The target is an immunity protein 63 domain-containing protein from Bacteroidales.

Target sequence: MVPKKELSLIMETIEKIKEKYCFLLEEGYNIVECNCESIVYKQQNSSRVILNFMIDRDKLSLAISTEYILNNKEYGKYDKYYDFFYIVKMLEPKIAFENIHADMYSSYLKNNLIKIMELFNQKHEKRTIAHLQKIIKQYNKERWEE

Starting binder sequence: QIPAEAFRPDGGYDFQILLDALQEAAENNPDAKQQIELVIEIIEEDAEENPAGREEAEADVEFARLLFGMILNQ

This is the structural model for those sequences.
């Protein structure tokens, strides 16, 4: 059982995320899972895009998946969510990896949500995933060699 | 950016014309060159799997336009 003080801090963090990303409700996203470790948003009617906010102690990450990716048995457990860090790099190639920070994600997602949803639609999803996988390999290579 | 002559009279698509246009875009945009080259790799893989596929080529063109517009702030 989580201590009362730690639970209060986690709930405060959850409420900060809900406030910072409140524009998702205007775009038709609803919270479909919310617990001490994660908040999951799904769009009700038109997009298969799934937004997963993961809370790990004092760290927050945002990752994207789709219902197609999650239901596709050809993707392994660790190939189903793509950290928003890589999505920003894909769309802003001139920004160095070390300059991409989580505090920019809310504004970036808000300003680019429709385009991101188009990249993850059924028509383009395969190519977007292939591109993200190449970026992930590039990032891991650079970190290993530095 | 994508030339109309890439669409052949038989309804197919010449992936090499698309790839040449993307390579020129990569050389003209050094800040985005590495990411454009990743798109080229994806299209090359599609072309090998579907050498005369018009539907695949149209999807490749549309994907490149969407992503290239974002990358170059179009």
């Amino acid at each position: 059982m989580v201590p009362k003080k730690e639970l209060s801090l986690i709930m405060e963090t959850i409420e900060k995320i809900k406030e910072k990303y409140c524009f998702l409700l205007e775009e038709g996203y609803n919270i479909v899972e919310c617990n001490c470790e994660s908040i999951v948003y799904k769009q009700q009617n038109s997009s298969r895009v799934i937004l997963n906010f993961m809370i790990d102690r004092d760290k927050l990450s945002l990752a994207i998946s789709t219902e197609y990716i999650l239901n596709n048995k050809e993707y392994g457990k660790y190939d189903k969510y793509y950290d928003f860090f890589y999505i920003v790099k894909m769309l802003e190639p001139k920004i160095a990896f070390e300059n991409i920070h989580a505090d920019m994600y809310s504004s970036y997602l808000k300003n680019n949500l429709i385009k991101i949803m188009e990249l993850f639609n059924q028509k383009h999803e395969k190519r977007t995933i292939a591109h993200l996988q190449k970026i992930i390999k590039q990032y891991n290579k650079e970190r290993w060699e530095e | 950016q994508i030339p109309a002559e890439a669409f052949r009279p038989d309804g197919g698509y010449d992936f090499q014309i698309l790839l040449d246009a993307l390579q020129e875009a990569a050389e003209n945009n050094p800040d985005a060159k590495q990411q454009i080259e990743l798109v080229i790799e994806i299209i090359e893989e599609d072309a090998e799997e579907n050498p005369a596929g018009r539907e695949e080529a149209e999807a490749d063109v549309e994907f490149a336009r969407l992503l290239f517009g974002m990358i170059l702030n179009q």

Every structure and binding outcome here is a computed prediction, not a measurement.

Does E49L improve binding to the target? No, it is predicted to be roughly neutral. E49, on the binder's second helix, only grazes the target's K126, and leucine finds no lasting partner there. Binder A32 gains contact with target P93, but the starting sequence remains the working design.

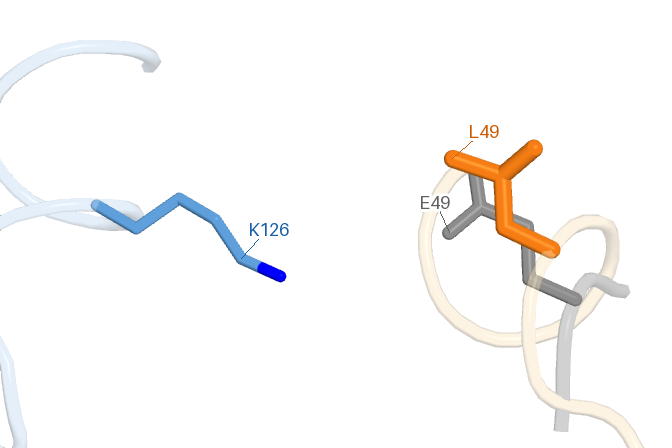
E49L beside target K126, with the old side chain in gray, the new one in orange and the target in blue. Throughout, dashed lines are the polar contacts of just the one model drawn; only those that persist from model to model count as bonds in the text.

Would V39G be considered an affinity-maturing replacement? No, it erodes predicted affinity and is dropped. V39 on helix 2 of the binder just brushes target H131, yet the glycine variant cannot be placed reliably on the target. Glycine removes the side chain and makes the backbone more flexible, so the cost may lie in the binder's own packing and helix stability.

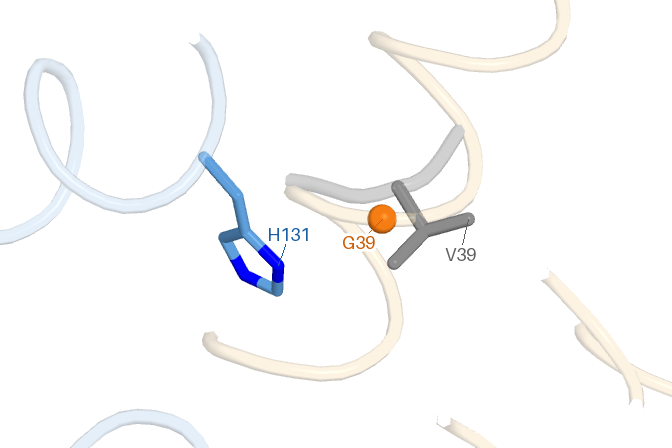
V39G shown with target H131.

Does E45W undermine what the working design already does well? Yes, it weakens modelled binding, so E45 stays. This glutamate on binder helix 2 forms a salt bridge with target K134, whereas the tryptophan variant has no dependable bound arrangement. A bulky, uncharged ring is probably a poor substitute for an acid facing lysine.

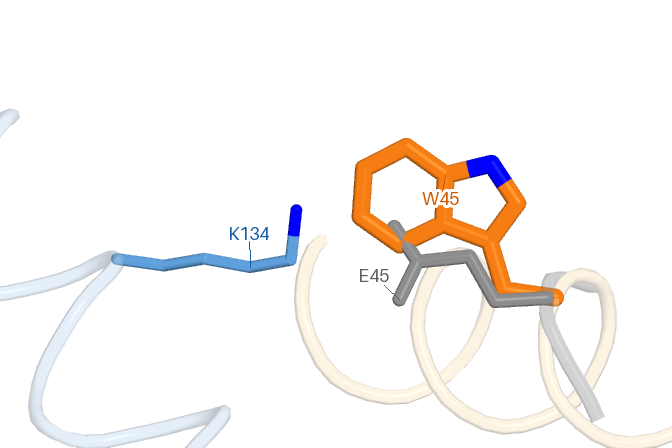
E45W next to target K134.

Would L67P hurt the binder's grip on the target? Yes, it is expected to weaken binding greatly, and it is discarded. L67 on binder helix 3 rests against target H131, and with proline no convincing complex emerges. Proline lacks the backbone hydrogen that a helix needs for hydrogen bonding, so it likely distorts the helix as well as removing leucine's packing.

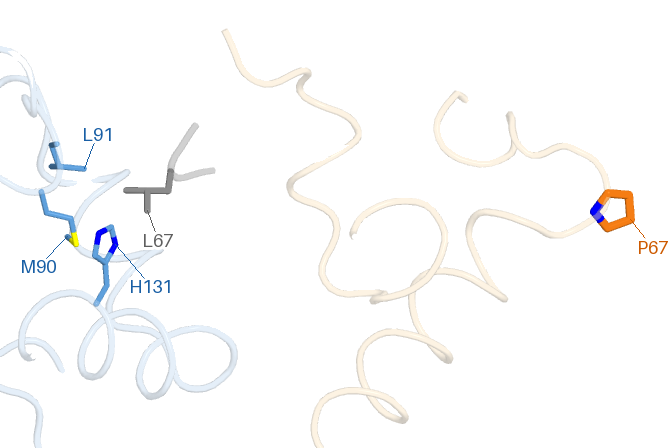
L67P laid onto the earlier design's pose, with target M90, L91 and H131.

Is binding tighter, looser or the same with A57L? Tighter, by prediction. Neither alanine nor leucine holds a steady contact with the target from this helix 3 position. Elsewhere, binder E56 gains salt bridges to target K126 and R127, and binder L38 meets target Q138, while binder E62 and F63 stop packing against target K123 and L119, respectively. The benefit may be indirect, through how helix 3 sits. A57L joins the working design.

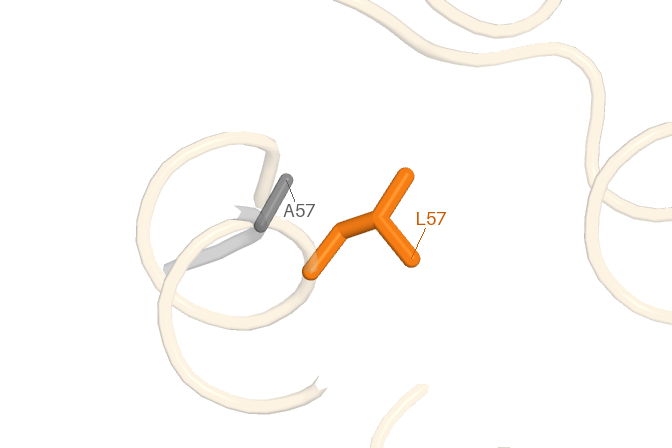
A57L, with no target residue near enough to be drawn.

Does A59D improve binding to the target? No, computed binding is about level, and alanine is retained. On binder helix 3, both the old and new side chains merely skim target R127. The added acid forms no salt bridge, a reminder that a nearby opposite charge does not guarantee a pairing.

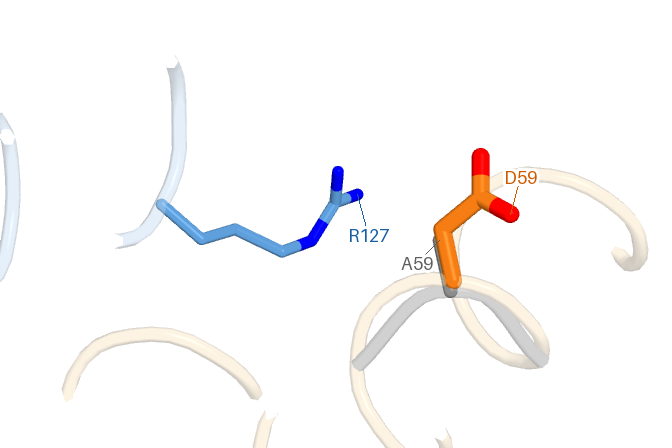
A59D alongside target R127.

Would L66Y count as affinity-maturing? No, predicted affinity falls sharply, so the replacement is rejected. L66 on binder helix 3 lies against target E118 and H124, while the tyrosine variant finds no reliable fit. The site may struggle to accommodate a ring tipped with a polar hydroxyl, though there are no trustworthy new contacts to confirm this.

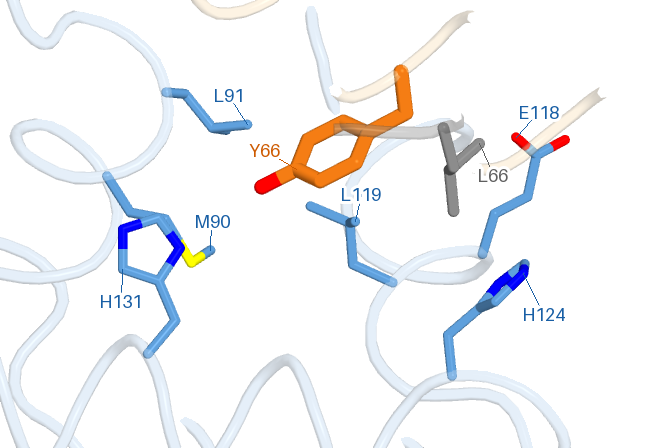
L66Y among target M90, L91, E118, L119, H124 and H131.

Does D60E undermine the working design's hold on the target? Yes, modelled binding is weaker, and D60 stays. Aspartate here on binder helix 3 makes a salt bridge with target R127; glutamate keeps the bridge and also packs against that arginine. However, binder E56 loses its salt bridge to target K126 and its backbone hydrogen bond to target R127. The longer acid may disturb the arrangement of neighbouring charges.

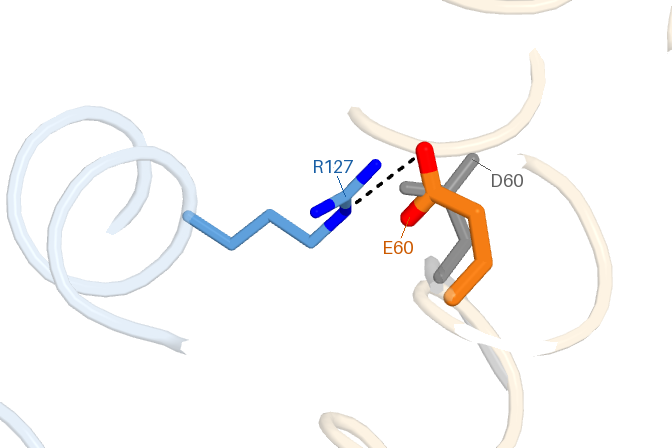
D60E facing target R127.

Would V39A hurt the binder's grip? Yes, it is predicted to weaken it severely, and valine is kept. Although valine on binder helix 2 makes only glancing contact with target H131, the alanine variant has no well-defined placement. Alanine favours helices, so flexibility alone is unlikely to explain both this trial and V39G. Both replacements remove branched, nonpolar bulk that may support the binder's fold.

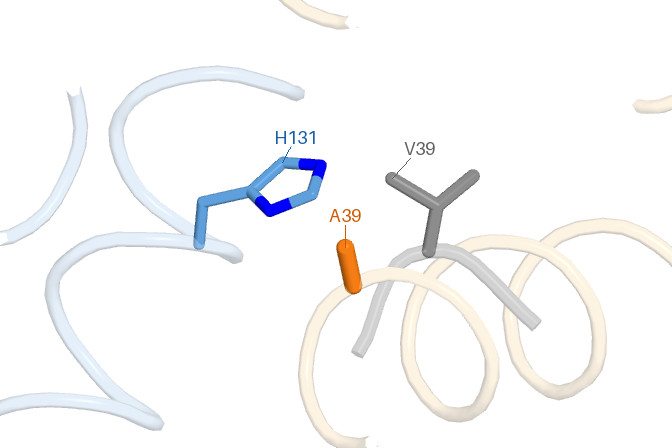
V39A near target H131.

What is the verdict on E56D: tighter, looser or the same? About the same in the prediction, so E56 remains. The shorter acid on binder helix 3 preserves the salt bridge and backbone hydrogen bond to target R127 but gives up the bridge to target K126. This suggests that the arginine is the more important partner.

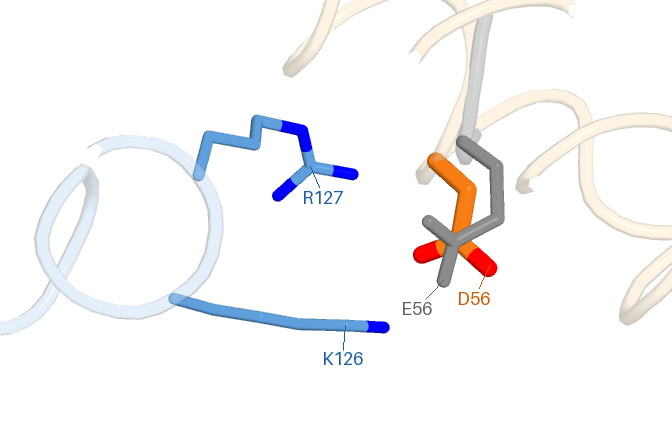
E56D with target K126 and R127.

Does D60Q improve binding to the target? No, it makes predicted binding worse and is set aside. Glutamine on binder helix 3 still lies against target R127, but its neutral amide cannot reproduce aspartate's salt bridge. Binder D46 also loses its bridge to that arginine, binder E56 its bridge to target K126, and binder L38 its contact with target Q138, although binder L67 reaches target M90. Together with D60E, this suggests that both charge and short length matter here.

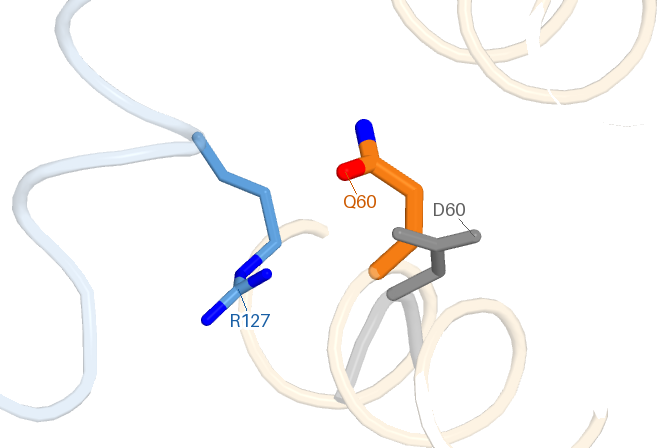
D60Q beside target R127.

Would F63N be considered an affinity-maturing replacement? No, computed affinity drops steeply, and phenylalanine stays. F63 on binder helix 3 presses against target R127 and T128, and the asparagine variant yields no credible bound structure. A small polar amide probably cannot replace the broad nonpolar surface of the ring.

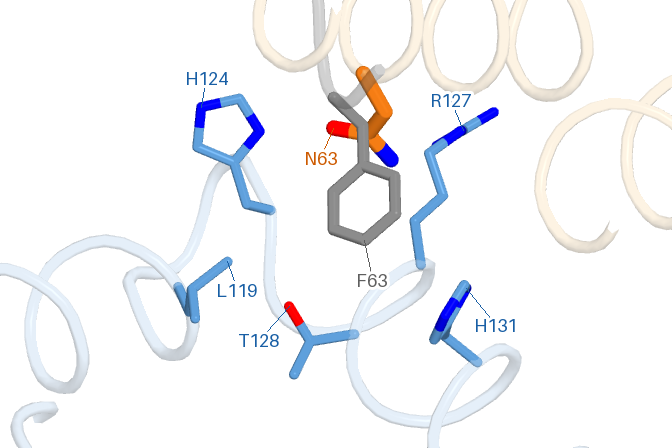
F63N laid onto the earlier design's pose, with target L119, H124, R127, T128 and H131.

Does L66F undermine what the working design does well? No, its predicted binding keeps pace, though it is not adopted. Phenylalanine on binder helix 3 retains leucine's contacts with target E118 and H124 and adds target L119. Other contacts trade off: for example, binder F63 and L67 reach target M90, while binder D46 loses its bridge to target R127. Since this ring is tolerated, tyrosine's hydroxyl looks the likelier problem in L66Y.

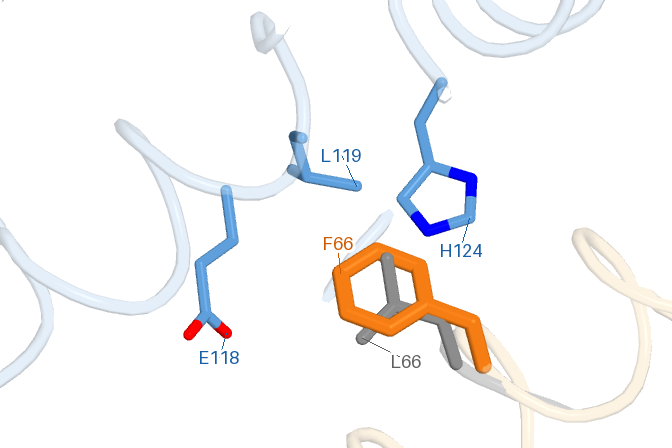
L66F with target E118, L119 and H124.

Would Q35D hurt the binder's grip on the target? Yes, a large loss is expected, so Q35 is retained. This glutamine on binder helix 2 packs against target P93 and H131 and hydrogen-bonds to the histidine. With aspartate, the binder's position becomes uncertain. The shorter, charged side chain may lack the necessary reach, and it also gives up the amide's ability to donate hydrogen bonds.

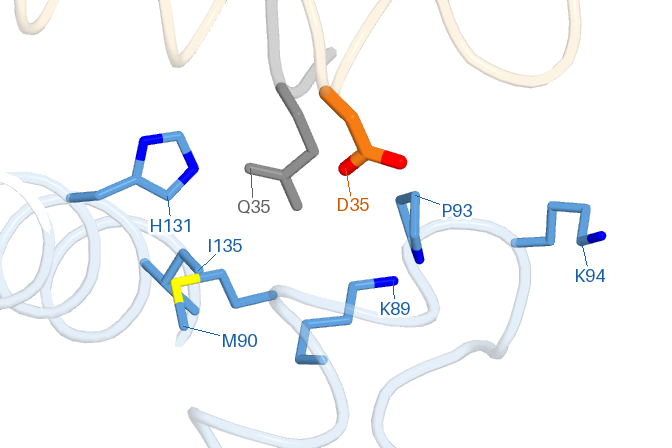
Q35D laid onto the earlier design's pose, with target K89, M90, P93, K94, H131 and I135.

Does D31L make binding tighter, looser or the same? Much the same, as modelled, and the working design is unchanged. D31 on binder helix 2 leans on target K94, whereas leucine only brushes target P93 and K94. Binder E62 gains contact with target H124. Neither an acid nor a nonpolar side chain seems to have a clear advantage at this position.

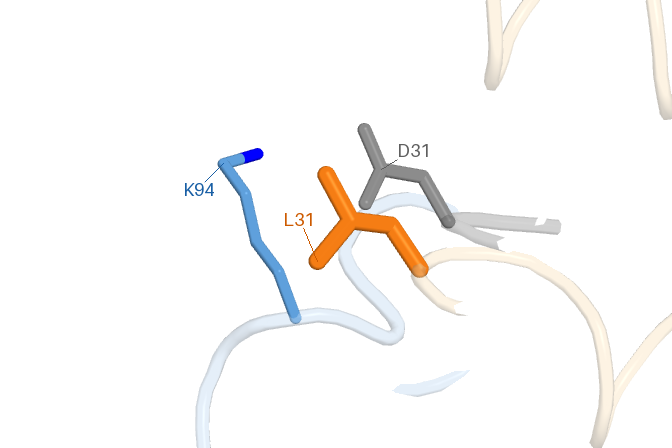
D31L next to target K94.

Does I42V improve binding to the target? Yes, predicted binding improves greatly. Isoleucine on binder helix 2 sits against target A130, H131 and K134; valine, one carbon smaller, keeps these partners and adds target R127. Binder Q35 switches its hydrogen bond from target H131 to Q138 and meets target K89, while binder A32 reaches target P93. Binder L38 loses contact with target Q138, and binder E56 its bridge to target K126. The smaller side chain may let the helix settle more favourably. I42V joins A57L in the working design.

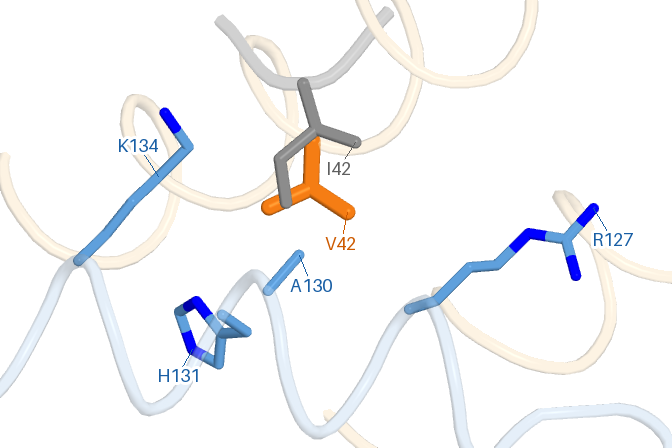
I42V among target R127, A130, H131 and K134.

Would A59D count as affinity-maturing in this working design? No, it erodes predicted affinity heavily and is dropped. A59 on binder helix 3 now packs against target K123, as does aspartate. Binder M70 gains contacts with target L91, K115 and L119, but binder Q35, L67 and F68 lose theirs with target K89, L119 and P93, respectively. The same replacement is neutral before I42V, so the altered fit may leave less room for a larger, charged group.

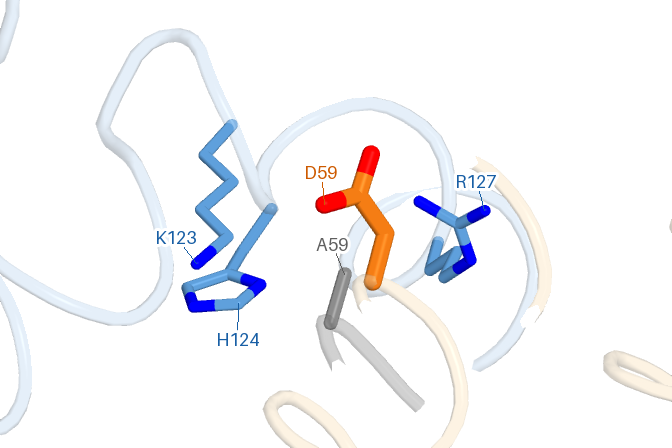
A59D with target K123, H124 and R127.

Does A59G undermine what the working design already does well? Yes, modelled binding suffers badly, and alanine stays. Glycine loses alanine's contact with target K123. Binder E62 also loses its salt bridge to that lysine, and binder F63 leaves target L119 and T128. New packing by binder D46 and L57 against target R127, and by binder D60 against target K123, does not compensate. Alanine's methyl group probably both fills a small space and steadies helix 3.

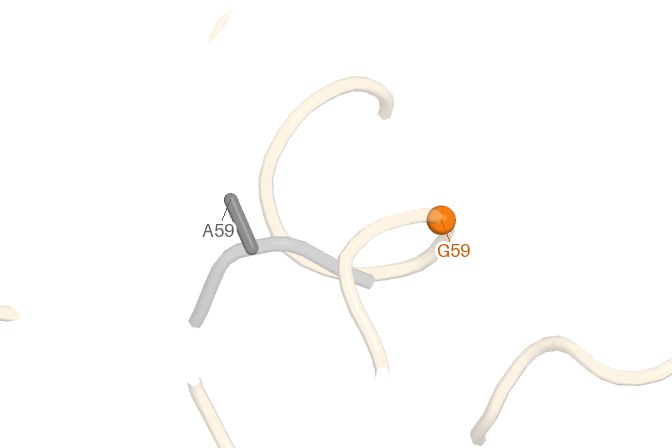
A59G, with the old binder laid onto the new pose and no target residue near enough to be drawn.

Would L66V hurt the binder's grip? Yes, it is predicted to loosen it markedly, so leucine is kept. L66 on binder helix 3 now contacts target E118 and L119, but valine reaches only E118. Binder A59 and E62 lose their interactions with target K123, and binder L67 leaves target M90, despite new packing by binder Q34 and M70. Valine may be too short for this site, and its branching near the backbone is less favourable in a helix.

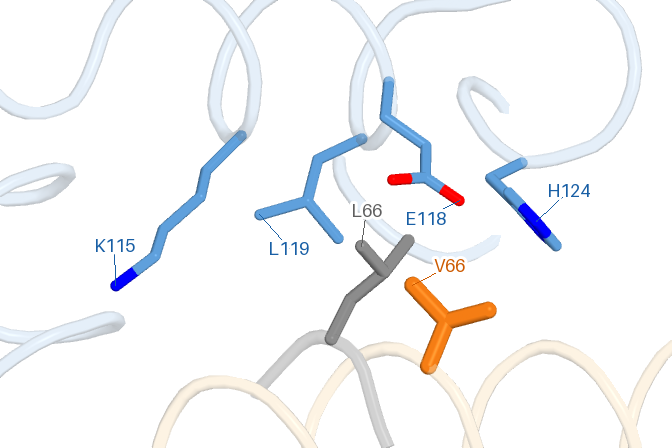
L66V with target K115, E118, L119 and H124.

The best design overall carries A57L/I42V. It is predicted to bind far better than the starting binder, and its interface is modelled with confidence.

Final binder sequence: QIPAEAFRPDGGYDFQILLDALQEAAENNPDAKQQIELVIEVIEEDAEENPAGREELEADVEFARLLFGMILNQ

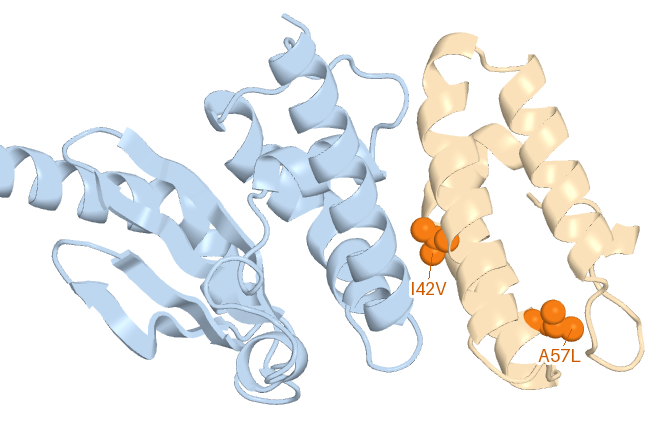
The whole final complex, with the target in pale blue, the binder in pale orange and the side chains of A57L/I42V as orange spheres.

Against this target, the predictions favour a pair of helices with closely fitted nonpolar side chains bordered by acids. On binder helix 2, L38 and V42 cover target H131 and K134, with valine preferred to isoleucine at position 42. Binder V39 appears to need its bulk, and Q35 offers a long, neutral amide that reaches target Q138. On binder helix 3, the favoured pattern is a small alanine at 59, an aromatic ring at 63, and leucines at 66 and 67 against the target's L119 region. Phenylalanine is also tolerated at binder position 66, at least before I42V, and leucine at 57 helps without steady target contact.

Around this packing, binder E41 and E45 pair with target K134, binder D46, E56 and D60 with target R127, and binder E62 with target K123. The predictions prefer aspartate at binder position 60, while either acid serves at 56. In the binder they disfavour removing the charge at 45 or 60, shrinking 39, placing a short polar residue at 35 or 63, using tyrosine or valine at 66, putting proline at 67, and using glycine or aspartate at 59 once V42 is present. Leucine at the peripheral binder positions 31 and 49 brings no predicted gain.